User: What part of the target does this antibody Fv cover? The target is a bacterial CENP-V/GFA domain-containing protein.

Target sequence: MALLTHRGSCHCGAVRFEVDADLEAGTLRCNCSICRKTRAWLALVPADRFRLLAGEEMLADYRFGPGRIRHRFCRSCGVRPFGMSTDGRSVAVQITCLDDLSPEQLAALPIVYVDGANDRFDRPPALTSWL

Starting Fv: VH: EVQLVQSGAEVKKPGASVKVSCKASGYKFTDGNIYWVRQAPGQGLEWIGEINPETDYTNFNEKFKSRATLTVDTSTSTAYLELSSLRSEDTAVYYCARNYKRHYWGQGTLVTVSS VL: DIQMTQSPSSLSASVGDRVTITCKASQNVFGFLAWFQQKPGKAPKGLIYSATLLQSGVPSRFSGSGSGTDFTLTISSLQPEDFATYYCQQLFGYPFTFGQGTKVEIK

Structure prediction before any mutation:
Amino acid sequence: MALLTHRGSCHCGAVRFEVDADLEAGTLRCNCSICRKTRAWLALVPADRFRLLAGEEMLADYRFGPGRIRHRFCRSCGVRPFGMSTDGRSVAVQITCLDDLSPEQLAALPIVYVDGANDRFDRPPALTSWL
Amino acid sequence: EVQLVQSGAEVKKPGASVKVSCKASGYKFTDGNIYWVRQAPGQGLEWIGEINPETDYTNFNEKFKSRATLTVDTSTSTAYLELSSLRSEDTAVYYCARNYKRHYWGQGTLVTVSS
Amino acid sequence: DIQMTQSPSSLSASVGDRVTITCKASQNVFGFLAWFQQKPGKAPKGLIYSATLLQSGVPSRFSGSGSGTDFTLTISSLQPEDFATYYCQQLFGYPFTFGQGTKVEIK
């Protein structure tokens, strides 16, 4: 298992970042209301493993409910390349915003499914085929 | 430099409540959550819950959710744990801790529940 | 709840020995793991955060490794002041559970 530095961006390229992640250790898919709409596929990392390289001024925030996550999206192209916990501990990076992965590499990544719709991150939801 | 200083030991009877304070210094109080952990004599560590001092949102271990209240006073940089309906098995050292990247702990507060 | 299982529960070692303590999570906790040292009658002290990062002021003989479900704390050359109980804690899913602890005794 090894941490590798991955580079990512929004679609228009205005937002650019790096993340250190061991993607072979797992990636995350969740069925909660926001994840359903964003089609979230996440590399979940401690915040110290994430670095924003450009485009802070292009990022807008969306928060809802208890406000635990800042969902950060590019106000130009609308893509949400990552979200950040409001307590400062974690960043969730959209896997498909990573620019250094081939389709073959993406297809091989292990996925951990969580039942976020019921606030159960300790178990998968009953239905995962649409995630 | 980062310091969490807790209130002194408490002796309580079953059914009472206790309120433990945790005064923080050496950092911006709204940076990072304060969480609470207890350790019964000779036992391991048990996570009780946490509070975000900026938003006041709390998260609890379900075991304590009905009896525990977490609050903060940002004007004094102080966090509080209140535990009600005390039982003898609540006898423990109660710790506050700061969870922002690095982990810093208070000195602990012994709460003894005896009839 | 996510169960955190430490191995061994206790060990004895000599000064200068390499000591390895493992922590296994019942499910993926990614990189959200911390290690703590606790001496009798004292509060826990943070050693490692984010699975691999050494806290400021902690000797470089301590190191953390792992991701996902399997994590290791290593003491490269055990010193007399390292006699303590060591705990891991996951910080991925509520409640943020601890391992049962590993007591390190010096021969």

Model: It covers a largely nonpolar patch formed by Leu28, Leu44, Val45, Pro46 and Val112, along with Phe121 and charged residues including Asp48, Arg49, Asp87 and Arg89. Target residues carry no prefix, while H: and L: mark the antibody's heavy and light chains, each numbered sequentially. All structures and binding outcomes here are computed, not measured. Each round is compared with the template, the best design so far.

User: The first change is L:Phe96 to Tyr, where the ring rests against Arg89. What happens?

Model: Predicted binding is about the same, so the template stays. The new hydroxyl hydrogen-bonds to Arg89, as does the backbone of L:Leu91, but H:Glu50 loses its salt bridge to that arginine. The gains and loss may cancel.

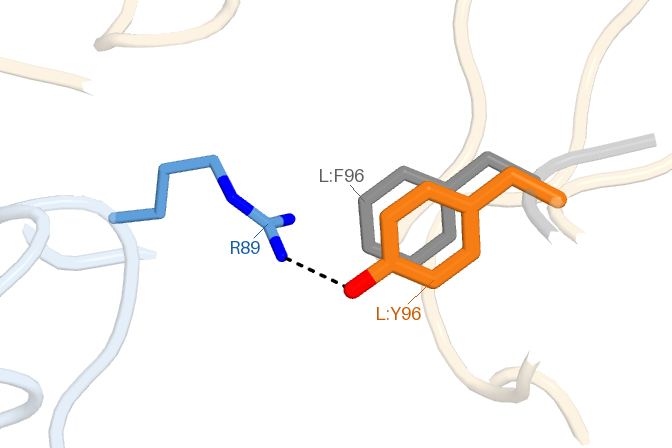
L:Phe96 to Tyr beside Arg89, with the old side chain gray, the new one orange and the target blue. Only one of the repeated predictions is pictured each time, with dashes for its possible hydrogen bonds; the text counts only contacts that most of the models share.

User: Next come H:Gly32 to Asn, L:Phe32 to Arg and L:Tyr94 to Arg. The glycine grazes Asp87, the phenylalanine lies on Leu44, Val45, Pro46 and Ser90, and the tyrosine brushes Arg89.

Model: Predicted affinity decreases sharply. The antibody shifts, H:Asn32 finds no lasting partner, L:Arg32 only skims Leu44 and Ser90, and L:Arg94 sits near the like-charged Arg68. Lost nonpolar contact and charge repulsion could both contribute.

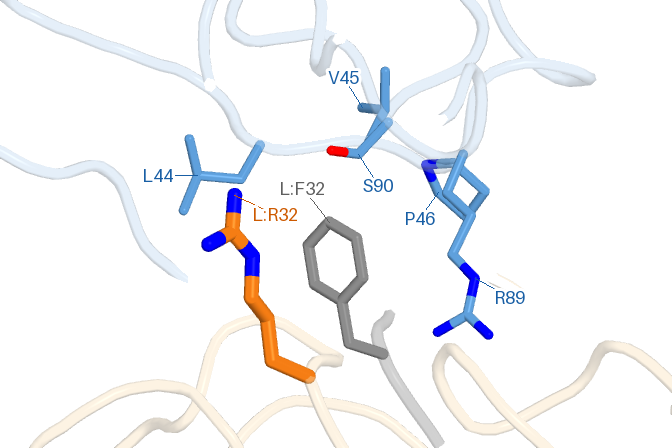
L:Phe32 to Arg, with Leu44, Val45, Pro46, Arg89 and Ser90.

User: What about L:Ser50 to Arg with L:Leu53 to Val? The serine touches Pro46 and hydrogen-bonds to Asp48 and, through backbone, Arg49. The leucine leans on Asp48.

Model: The pair comes out far behind in the prediction. No reliable binding arrangement emerges, so new contacts cannot be read. Arginine may be too bulky for the serine's place, but the valine could also matter.

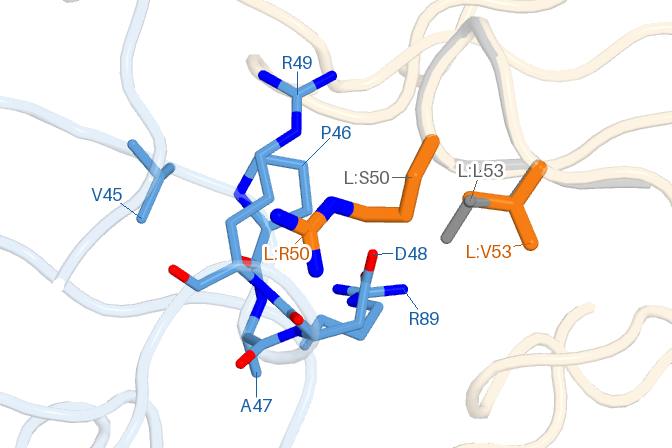
L:Ser50 to Arg and L:Leu53 to Val, overlaid on the template's pose near Pro46, Asp48 and Arg49.

User: And H:Asn33 to Asp with L:Phe30 to Leu? The asparagine just reaches Asp87 and Arg89, while the ring covers Gly26, Thr27, Leu28 and Val112.

Model: This is a much poorer predicted binder, again with an uncertain placement. Leucine may cover the patch less well, or the added negative charge may repel Asp87.

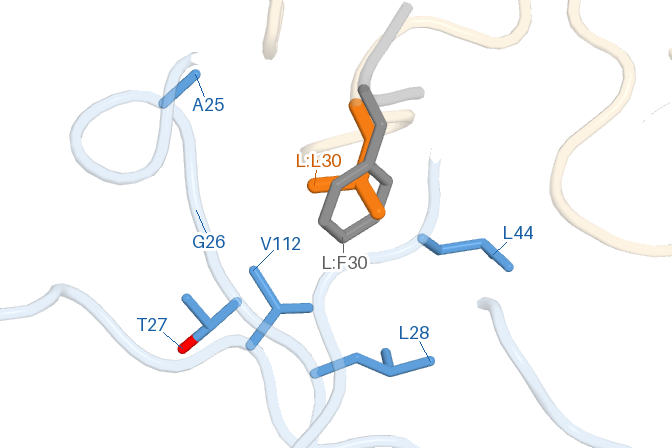
L:Phe30 to Leu, with Gly26, Thr27, Leu28 and Val112.

User: How does L:Leu91 to Val fare? The leucine has only glancing contact with Arg89.

Model: Predicted binding is weaker. The shorter valine makes no consistent contact with the target. So small a loss explains little, though leucine might also support the neighboring loops.

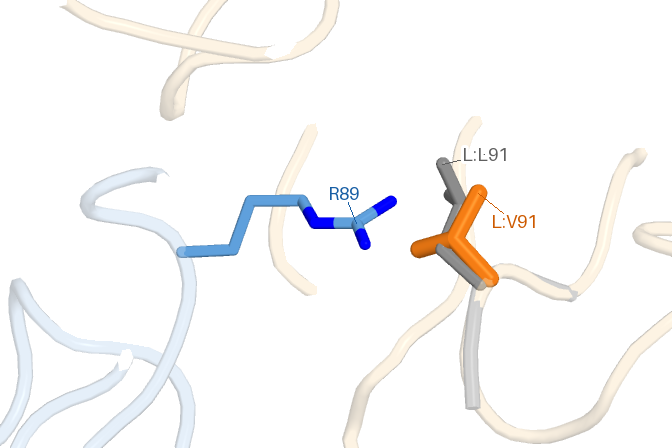
L:Leu91 to Val near Arg89.

User: Now L:Gly93 to Leu, where the glycine has no regular contact with the target.

Model: That change is predicted to boost binding, and it enters the template. Leucine settles against Phe121 and Asp122, probably burying surface that glycine leaves open. L:Tyr49 also meets Asp48 and L:Tyr94 hydrogen-bonds to Arg89, while H:Tyr57 eases away from Pro66.

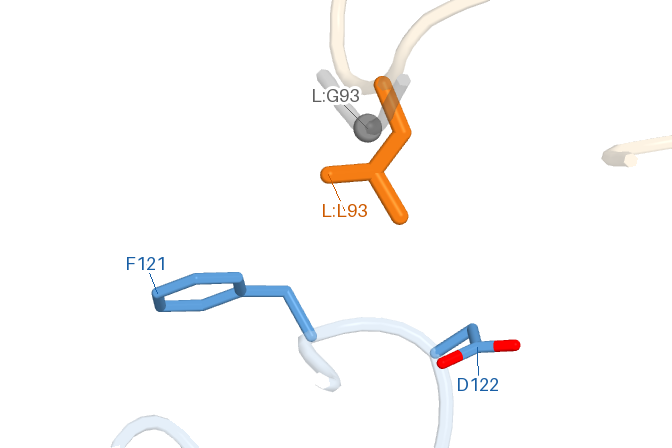
L:Gly93 to Leu, with Phe121 and Asp122.

User: Suppose we take L:Phe30 to Tyr and L:Phe32 to Ile. The first ring contacts Gly26, Leu28 and Val112, the second Leu44, Val45, Pro46 and Ser90.

Model: Predicted affinity decreases greatly. Tyrosine touches Leu28 and Leu44 but leaves Gly26 and Val112, and isoleucine keeps only Leu44 and Pro46. L:Tyr94 also loses its bond to Arg89. The patch seems to need the right shape as well as nonpolar character.

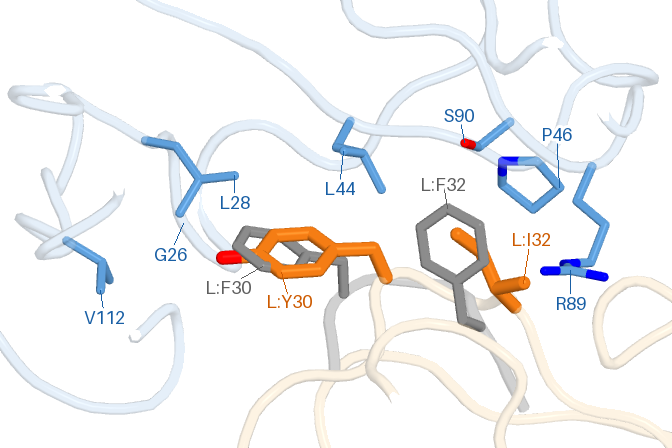
L:Phe30 to Tyr and L:Phe32 to Ile, with Leu28, Leu44, Pro46 and Val112.

User: What does L:Leu53 to Trp do? The leucine now lies against both Asp48 and Arg49.

Model: It comes out behind in the prediction. Tryptophan hydrogen-bonds to Asp48 and still touches Arg49, so the contacts don't account for the decline.

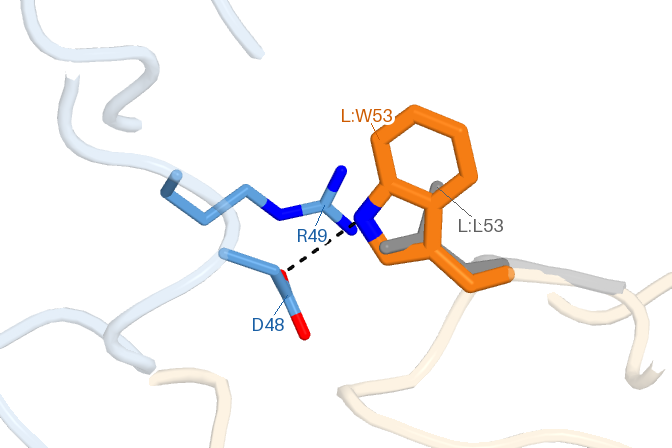
L:Leu53 to Trp, with Asp48 and Arg49.

User: This round pairs H:Asn33 to Ile with H:Asn99 to Glu. The first asparagine brushes Asp87 and Arg89, and the second rests on Arg89.

Model: Predicted binding is stronger, and both changes carry forward. H:Glu99 forms a salt bridge with Arg89, while H:Ile33 stays in light contact. H:Glu50 also no longer sits close to the like-charged Asp87. Better charge pairing is a plausible reason, although neither change is tested alone.

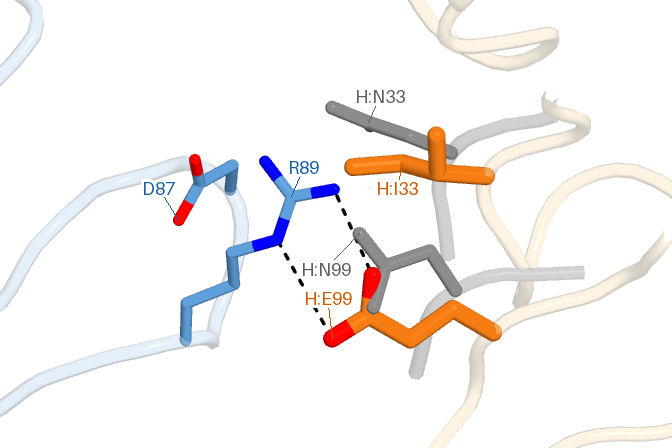
H:Asn33 to Ile and H:Asn99 to Glu, with Asp87 and Arg89.

User: Then H:Tyr57 to Asp, L:Gly31 to Ala and L:Phe96 to His. The tyrosine grazes Pro66, the glycine grazes Pro46, and the phenylalanine sits against Arg89.

Model: The result is a better predicted binder and becomes the template. L:Ala31 nestles against Pro46, H:Asp57 has no stable target contact, and L:His96 only skims Arg89. Elsewhere, H:Ile33 closes on Arg89 and H:Lys101 meets Asp48. Alanine's methyl may fill a small gap, but the credit belongs to the set.

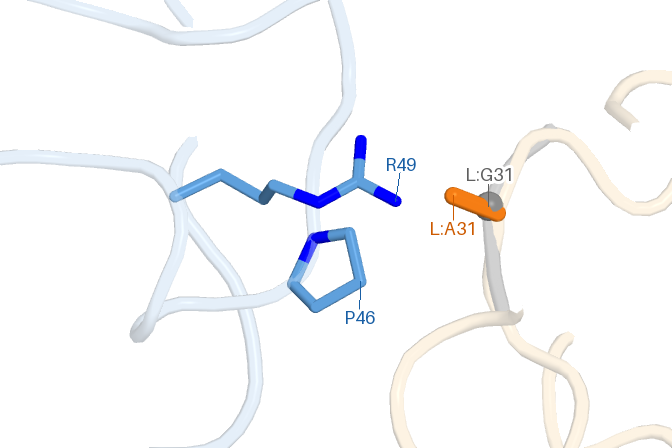
L:Gly31 to Ala, with Pro46 and Arg49.

User: What about L:Phe30 to Met by itself? The ring currently touches Leu28 and Val112.

Model: It is predicted to diminish binding severely. Methionine keeps Leu28 but loses Val112, and neighboring L:Asn28 slips off Val112 too. Phenylalanine's flat, rigid ring probably spans these residues in a way a flexible chain cannot.

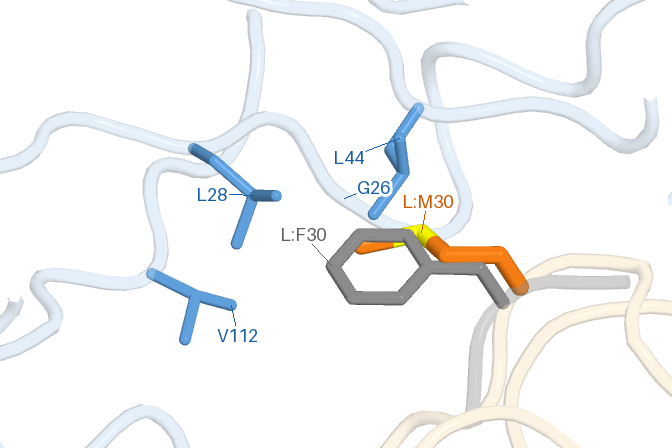
L:Phe30 to Met, with Gly26, Leu28, Leu44 and Val112.

User: Next are L:Asn28 to Lys and L:Tyr49 to Arg. The asparagine hydrogen-bonds to the Ala25 backbone and touches Val112, and the framework tyrosine rests on Asp48.

Model: Predicted affinity decreases. Lysine preserves the asparagine's contacts and arginine adds a salt bridge to Asp48, but H:Lys101 leaves that aspartate. The two positive side chains may compete for it.

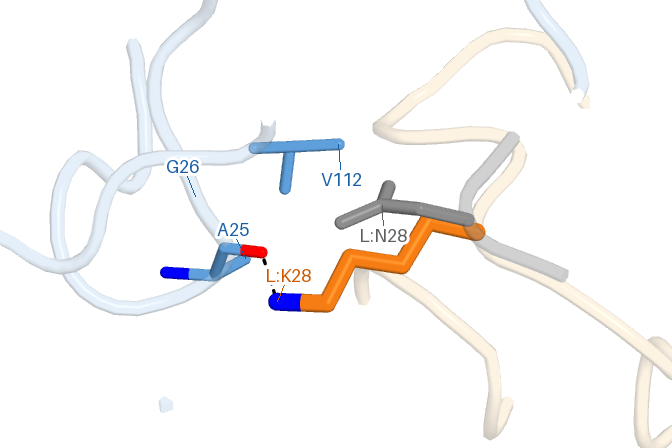
L:Asn28 to Lys, with Ala25, Gly26 and Val112.

User: And L:Ser50 to Asn? The serine still touches Pro46 and bonds to Asp48 and Arg49.

Model: This variant is a poorer predicted binder. Asparagine keeps those interactions, but L:Thr52 loses its hydrogen bond to Arg49, L:Leu53 leaves Asp48, and H:Ile33 loosens from Arg89. A larger residue may push its neighbors away, which would also fit the earlier arginine result.

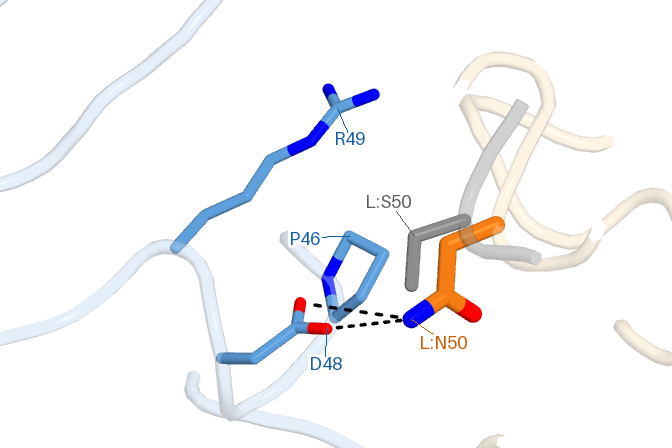
L:Ser50 to Asn, with Pro46, Asp48 and Arg49.

User: Consider L:Asn28 to Tyr, L:Thr52 to Glu and L:Leu93 to Asn. The asparagine engages Ala25 and Val112, the threonine hydrogen-bonds to Arg49, and the leucine lies on Phe121 and Asp122.

Model: Predicted binding is much weaker. Tyrosine retains the old contacts and glutamate forms a salt bridge with Arg49, but L:Asn93 hardly reaches Phe121. L:Ser67 also loses its hydrogen bond to Asp22. Removing leucine is a likely contributor, given its predicted benefit alone.

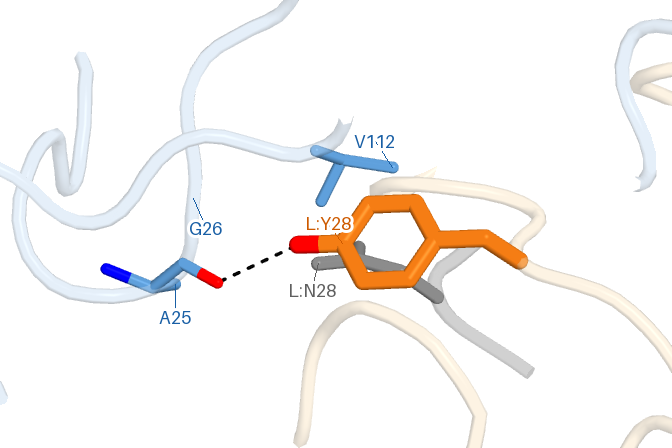
L:Asn28 to Tyr, with Ala25, Gly26 and Val112.

User: What of H:Glu99 to Gln, L:Asn28 to Met and L:Phe32 to His? The glutamate pairs with Arg89, the asparagine meets Ala25 and Val112, and the ring covers Leu44, Val45, Pro46 and Ser90.

Model: Together they come out far behind in the prediction. Glutamine reduces the salt bridge to a hydrogen bond, and methionine trades Ala25 and Val112 for Gly26. Histidine bonds to the Leu44 backbone and keeps Val45 and Pro46, but loses Ser90. Any of these losses could contribute.

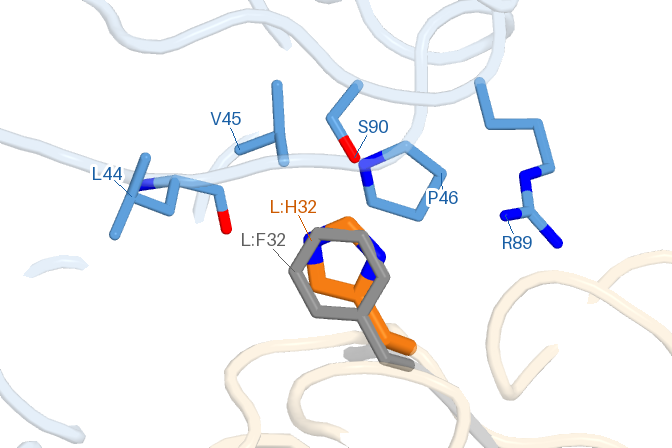
L:Phe32 to His, with Leu44, Val45, Pro46, Arg89 and Ser90.

User: Which design is best overall, and what does this target want?

Model: The best is the template from round ten, a far better predicted binder than the start. It carries H:Asn33 to Ile, H:Tyr57 to Asp, H:Asn99 to Glu, L:Gly31 to Ala, L:Gly93 to Leu and L:Phe96 to His.

Final Fv: VH: EVQLVQSGAEVKKPGASVKVSCKASGYKFTDGIIYWVRQAPGQGLEWIGEINPETDDTNFNEKFKSRATLTVDTSTSTAYLELSSLRSEDTAVYYCAREYKRHYWGQGTLVTVSS VL: DIQMTQSPSSLSASVGDRVTITCKASQNVFAFLAWFQQKPGKAPKGLIYSATLLQSGVPSRFSGSGSGTDFTLTISSLQPEDFATYYCQQLFLYPHTFGQGTKVEIK

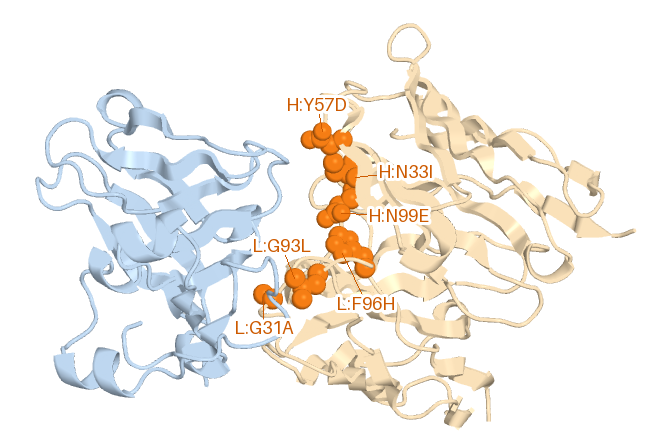
The final complex, with the target pale blue, the antibody pale orange and the side chains that differ from the start as orange spheres.

The predictions favor phenylalanine at L:30 over Leu28 and Val112, and at L:32 over Leu44, Val45 and Pro46, though only L:30 is tested alone. They favor small residues beside Pro46, namely L:Ala31 and L:Ser50, and a nonpolar L:Leu93 against Phe121. Arg89 appears best served by the acidic H:Glu50 and H:Glu99, supported by H:Ile33 and L:Tyr94. Around the rim, they favor keeping L:Asn28 at Ala25, and L:Tyr49, L:Thr52 and L:Leu53 at Asp48 and Arg49.

They argue against replacing either phenylalanine, enlarging L:Ser50 or L:Leu53, or shortening L:Leu91. An extra hydrogen bond or salt bridge is not enough to improve predicted binding when nearby contacts are lost.